# Mutating a nanobody against an Acinetobacter DUF5329 domain-containing protein

Target sequence: MKKIYFFFTLALICISASSFAKKMEDDEFHRYLKQNNELGQQYHNDLSVAIVTGDRQAIPNKICAIYKISLEQAKIAKENKHLKNSHQAETLATENINNLEAILTPHQKPITKYCQVTKRTNTD

Starting nanobody (both chains are numbered sequentially): QVQLQESGGGLVQAGSSLRLACAATGSTDGFSPEGWYRQAPGKQRGMVAIIRAGGSTEYADSVKGRFTISRDNAKNTVYLQMNSLKPEDTATYYCHARISFKFFGRPSRVDYWGQGTQVTVSS

Predicted structure:
């Protein structure tokens, strides 16, 4: 039956999409944002120290650590738009990423190549 | 350690030209020299020329039309071409690099200075 065929096809797409969707309860999202903010502040401080001291290994490590947690926060915030602070969390994450790109502009190297982050491919 | 290495200074006669170079070493990823400042004895350090990431430039009024700042991104080096030098241009010239960033709502600024190169212009 053609209707059953289309239903199974939609179920496969939903399963693939749900592996990237992280729906959270309000308390869980608040704890995530608090933990992510504290970790991000530590990475920010570490980066400032690495820059001042010229620590060639720490600089890329901290730039890419900030990038990774900012990408994750933007994704989680977009998946949880119903929660109180989701808009602010997404804005902060996007601002972080824009500031990282601005840092790399003189070297004409996008953050994705600098951190060697591979975009996840949809399995549609 | 990040280091800014200036070169090209010296003693020249008025009307001569010099070319200063500033190369960044030690931490070149995401950071580059962006400007030149100078300080004469008994004076405060003052801006001479800035080149921004997008290539726009800014000059002190006293050097406009005589000095040109440029960047070679492949060498992570900034140059200052100084033409029609005057005794008033005598100073120690410092290379400057600045990084400003803001993460998780917290701004930071880190400044680097070279050791300086002496330019002396005699009458």

All structures and binding effects described here were computed, not measured.

## 1. F104I + G105L

Applying F104I + G105L to the starting nanobody was predicted to lower binding. In CDR3, F104 had packed against target G40, I69 and N96, while G105 only grazed target L92. The discarded mutant had no reliable pose. A lost ring or a stiffer loop could have been responsible.

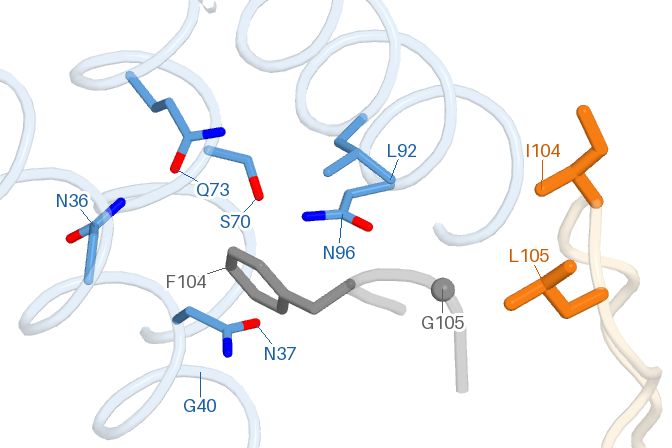
F104I + G105L overlaid on the earlier pose near target G40, L92 and N96, with old side chains gray, new ones orange and target residues blue. Each close-up shows one of several predicted models, with close polar atoms joined by dashes; the discussion ignores those that don't recur across predictions.

## 2. F101A + Y112W

Under F101A + Y112W, predicted affinity moved downward. In CDR3, F101 had covered target H44, S48, I51 and I103, and Y112 had hydrogen-bonded to the backbone of target I51 and V52. Alanine offers little surface and tryptophan lacks tyrosine's hydroxyl, but the pose was too uncertain to say which mattered. Neither was kept.

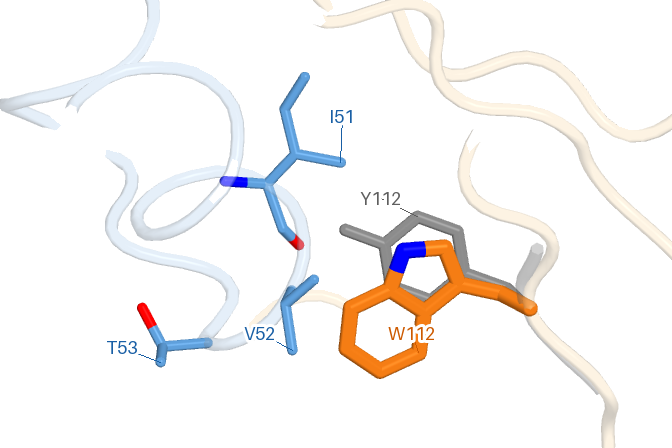
Y112W overlaid on the earlier pose beside target I51, V52 and T53.

## 3. G30T + F101W + F103L

Judged against the starting design, the modelled hold of G30T + F101W + F103L was far firmer. W101 retained phenylalanine's packing and added a hydrogen bond to target H44, as an indole NH allows. L103 stayed against target I66 and L100, and its backbone also bonded to H44.

In CDR1, T30 reached target I51, and neighboring D29 gained bonds to target T105 and Q108, although the nanobody's Y112 lost its packing. No mutation could be credited alone, and all three entered the current lead.

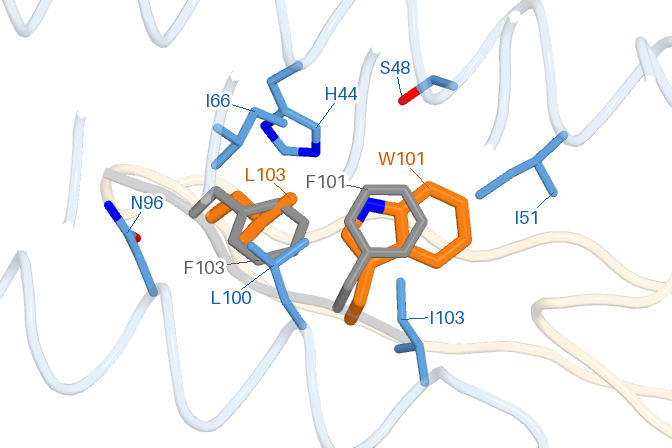
F103L and F101W among target H44, S48, I51, I66 and L100.

## 4. T28D + D29L

With T28D + D29L, the nanobody ranked above the current lead in predicted binding. T28 had hardly met the target, whereas D28 took over D29's hydrogen bonds to target T105, Q108 and Y114. L29 settled against target I51, I59 and I103, and the nanobody's T30 gained bonds to the target backbone. Shifting the aspartate apparently preserved the polar contacts while making room for a hydrophobic anchor. Both mutations were carried forward.

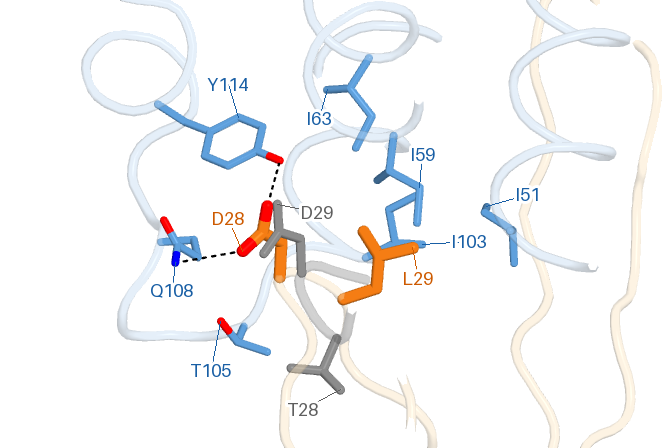
D29L and T28D with target I51, I59, I103, T105, Q108 and Y114.

## 5. F31L + P33I + R109S

The F31L + P33I + R109S mutant looked essentially neutral in the predictions. None of these CDR1 and CDR3 positions touched the target consistently before or after, which probably explained the tolerance. The current lead stood.

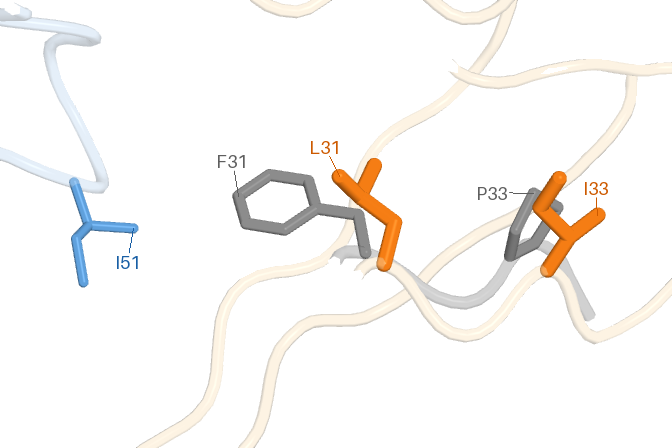
F31L and P33I shown with target I51.

## 6. L29F + F104Y

When L29F + F104Y was applied, predicted binding went down. F29 kept target I59 but lost I51 and I103, and adjacent D28 lost its bonds to target T105, suggesting that the ring fitted CDR1 poorly. Y104 exchanged packing on target I69 for Q41 and I66, and its backbone no longer bonded to Q41. The pair was dropped.

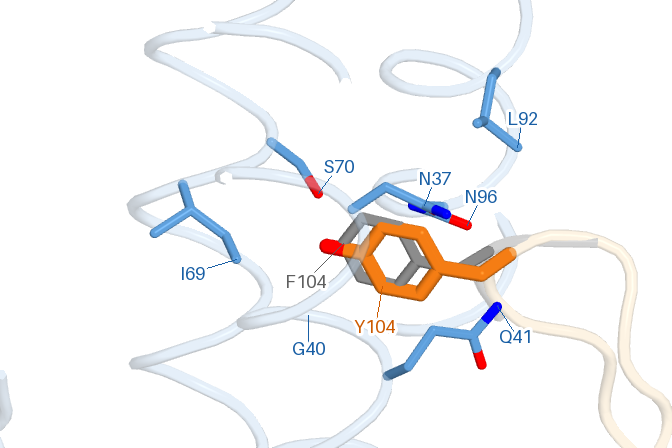
F104Y near target G40, Q41, I69 and N96.

## 7. F104T + Y112G

Under F104T + Y112G, computed affinity fell sharply, and no dependable pose emerged. Threonine probably could not replace F104's broad contact with target G40, I69 and N96, and glycine removed the side chain that had bonded to target I51. The current lead kept both rings.

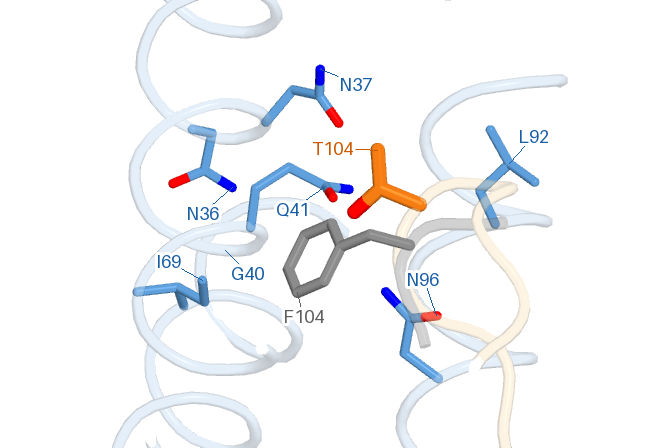
F104T with target G40, Q41, I69 and N96.

## 8. L103F + R106Q

Against the current lead, the predicted grip of L103F + R106Q was looser. F103 added contact with target N99 but lost the backbone bond to H44. In CDR3, R106 had hydrogen-bonded to target Q41, H44 and N45, while the shorter glutamine merely rested on H44. The combined losses around that histidine may have been the cost, and the mutant was set aside.

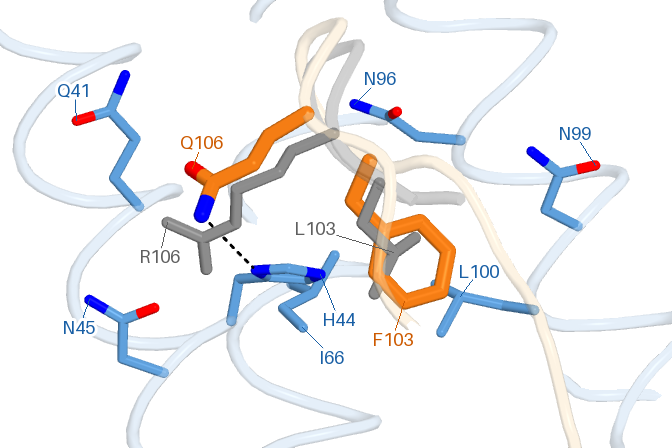
L103F and R106Q around target Q41, H44, N45, I66 and N99.

## 9. G26Q + L29E + S100Y

With G26Q + L29E + S100Y, the nanobody fell far below the current lead in expected binding. E29 abandoned leucine's three target isoleucines, plausibly because a charge suited them poorly, and the nanobody's D28 lost its bonds to target T105. Q26 gave up glycine's backbone bond to target R56, and Y100 found no stable partner. None was retained.

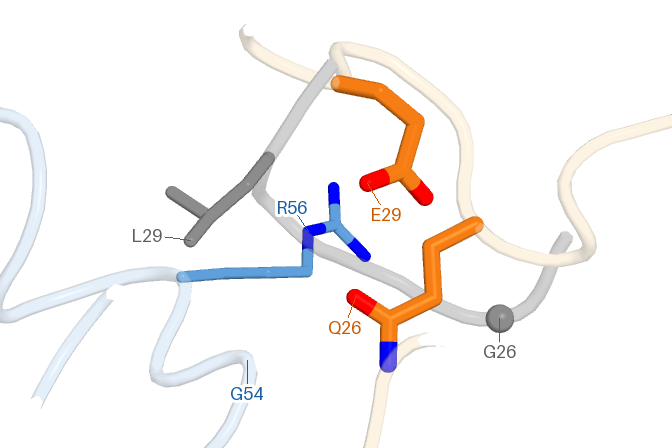
L29E and G26Q with target G54 and R56, the old binder overlaid on the new pose.

## 10. K102T + L103W

K102T + L103W looked like a large step backward in the model and was rejected. K102 had bonded through its backbone to target N99, and L103 had fitted among target H44, I66, N96 and L100. Tryptophan may have been too large there, or branched threonine may have distorted the loop, but the unresolved pose left this open.

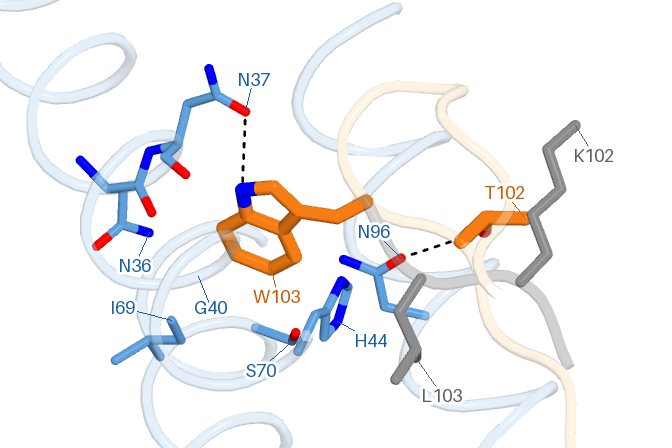
L103W and K102T with target G40, H44, I69 and N96.

## 11. T30S + R106Q

When T30S + R106Q was applied, predicted binding stayed about flat, leaving the current lead in place. S30 preserved threonine's bonds to the backbone of target I103 and L104 and added one to T105. Q106 again lacked arginine's hydrogen bonds, so either these were dispensable or gains elsewhere offset them.

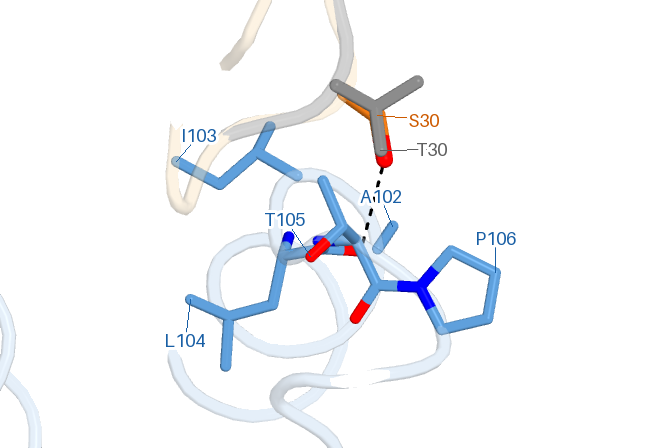
T30S beside target I103, L104 and T105.

## 12. L103S + F104H

Under L103S + F104H, modelled affinity dropped steeply, and the nanobody could not be placed with confidence. Both mutations made the CDR3 tip more polar where it had met target I66, I69 and L100, probably sacrificing hydrophobic burial. Neither was adopted.

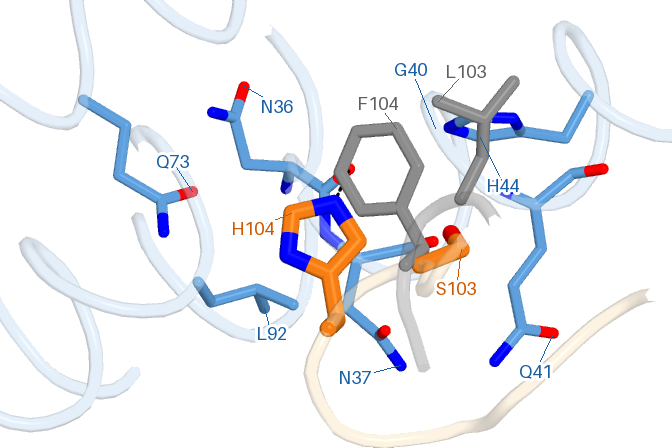
F104H and L103S with target G40, Q41, H44 and L92.

## 13. D28T + W101F + F104L

Compared with the current lead, D28T + W101F + F104L had a far looser predicted hold and no trustworthy pose. The mutant lacked the carboxylate facing target Q108 and Y114, the indole that had bonded to H44, and the ring against G40 and I69. Their separate costs were unknown, and all three mutations were discarded.

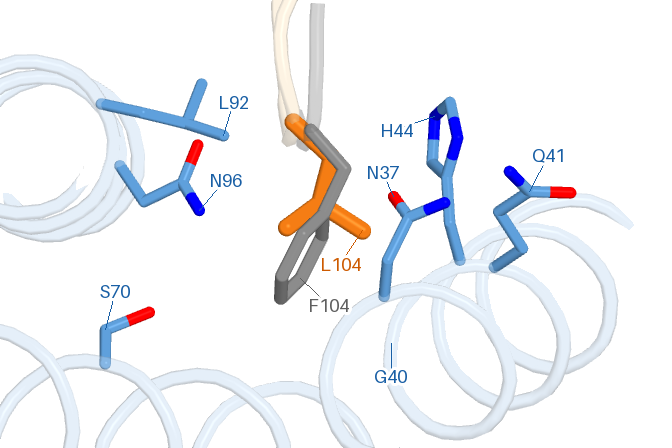
F104L near target G40, Q41, L92 and N96.

## 14. D28V + S108T

With D28V + S108T, the nanobody ranked below the current lead as a predicted binder. In CDR3, T108 kept serine's bond to target H44. V28, however, traded aspartate's bonds to target T105, Q108 and Y114 for packing on I59, which the nanobody's L29 then lost. Valine seemed the likelier cause, and the pair was dropped.

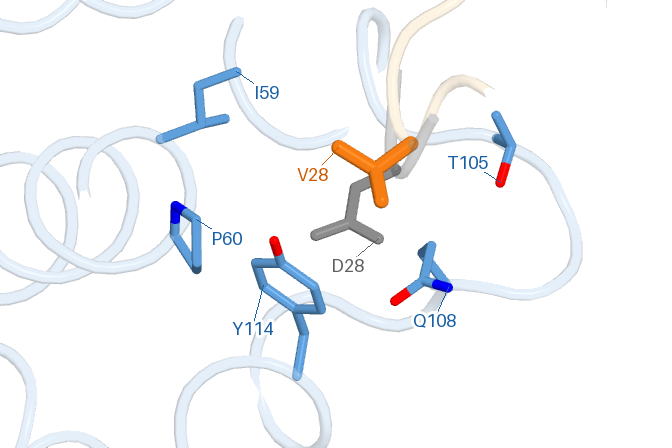
D28V with target I59, T105, Q108 and Y114.

## 15. G26D + E34M

G26D + E34M looked like an improvement in the calculations and became the current lead. In CDR1, D26 packed against target R56 in place of glycine's backbone bond. Opposite charges may have helped, although no salt bridge appeared. The nanobody's F104 also gained target I66. Position 34 made no lasting target contact in either form, so the contacts did not explain any contribution from M34.

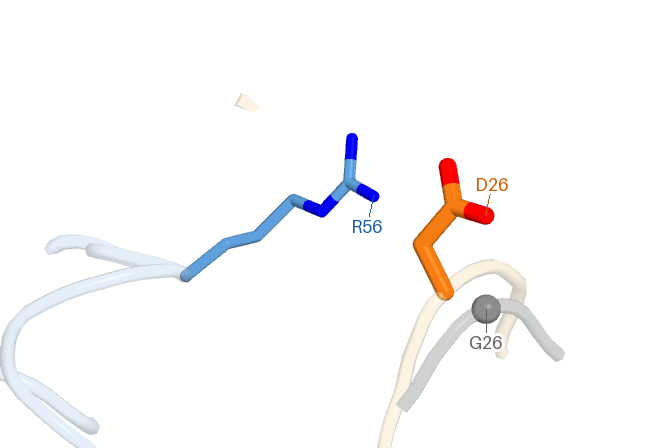
G26D beside target R56.

## 16. T30V + L103F

Applying T30V + L103F left predicted binding roughly level, so neither was kept. V30 retained the backbone bond to target I103 and replaced the hydroxyl's bond to L104 with packing on I103 and T105. F103 kept its backbone bond to target H44 this time and added L47 and N99, while neighboring F104 lost target I66. Gains and losses may have cancelled.

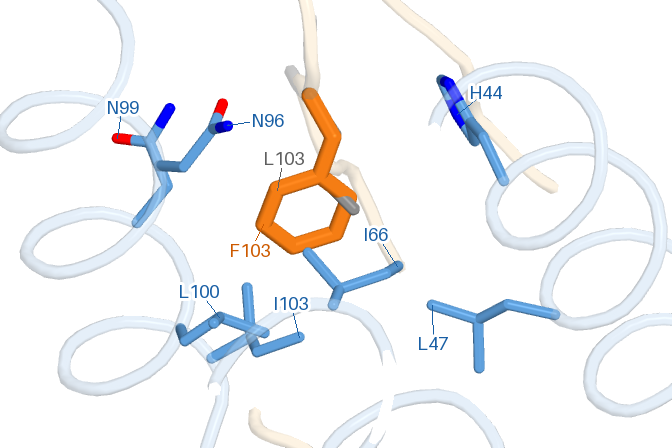
L103F among target H44, L47, I66, N99 and L100.

## 17. S27Q + L29I + L103R

Under S27Q + L29I + L103R, expected affinity declined greatly, with no credible pose. S27 had only brushed target T105, and isoleucine changed the shape of the anchor at 29 while remaining hydrophobic. Arginine, bringing charge to a position that had faced target I66 and L100, was the strongest suspect. The current lead was unchanged.

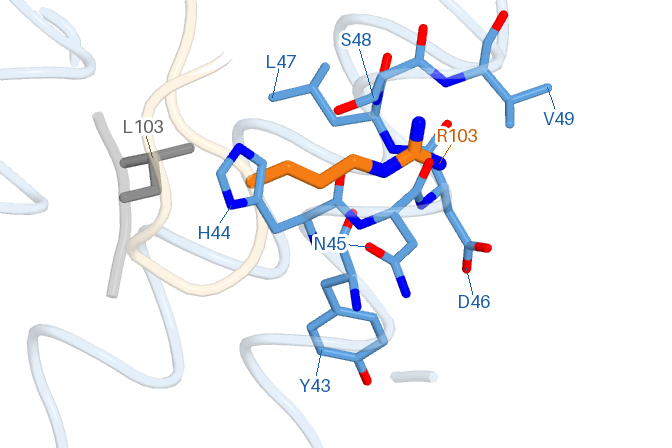
L103R overlaid on the earlier pose near target H44, L47 and S48.

## 18. D26N + S100T + R106M

Judged against the current lead, the computed hold of D26N + S100T + R106M was looser, and the mutant was rejected. Neutral N26 scarcely reached target R56, and T100, like serine, only skimmed target I103. M106 packed on target Q41 and H44 without arginine's hydrogen bonds, and the nanobody's F104 lost its bond to Q41. Weaker polar contacts in either loop could have accounted for the decline.

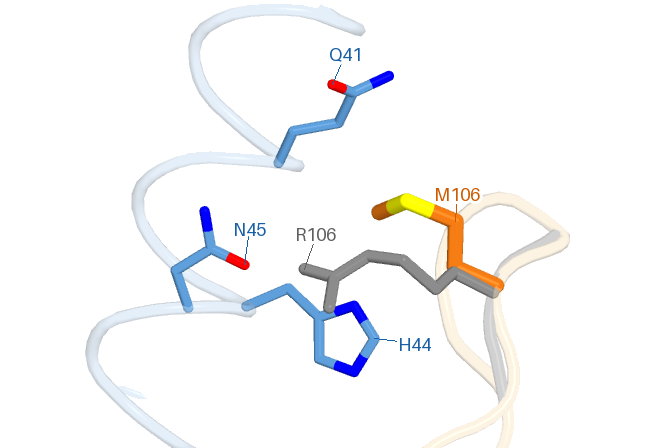
R106M with target Q41, H44 and N45.

## What the target wants from a binder

The best design was mutant 15, carrying G26D, T28D, D29L, G30T, E34M, F101W and F103L. It had a confidently modelled interface and was predicted to bind far better than the starting nanobody.

Final sequence: QVQLQESGGGLVQAGSSLRLACAATDSDLTFSPMGWYRQAPGKQRGMVAIIRAGGSTEYADSVKGRFTISRDNAKNTVYLQMNSLKPEDTATYYCHARISWKLFGRPSRVDYWGQGTQVTVSS

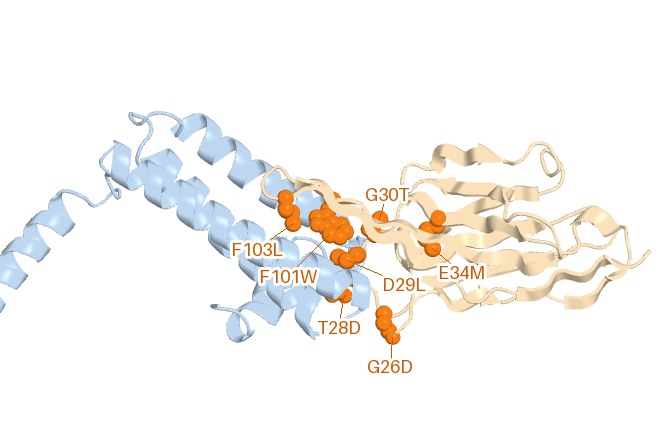
The final complex, with the target pale blue, the binder pale orange and side chains differing from the start as orange spheres.

In CDR3, the predictions favored a hydrophobic cluster: tryptophan at 101 against target H44 and I51, leucine at 103 against I66 and L100, and phenylalanine at 104 against G40 and I69. Phenylalanine at 103 was tolerated in one pairing. The nanobody's R106 and S108 bonded to target H44, though arginine was not always required, and its V110 and Y112 lay against target I51.

In CDR1, they favored aspartate at 26 beside target R56, aspartate at 28 for T105, Q108 and Y114, and leucine at 29 for the isoleucine patch. A small residue at 30, whether threonine, serine or valine, suited the target backbone at I103.

The changes to avoid were polar or very bulky residues at 103, charge at 29, loss of the aspartate at 28, and any of the tested replacements for F104 or Y112. Because mutations always came in combination, these preferences remained inferences.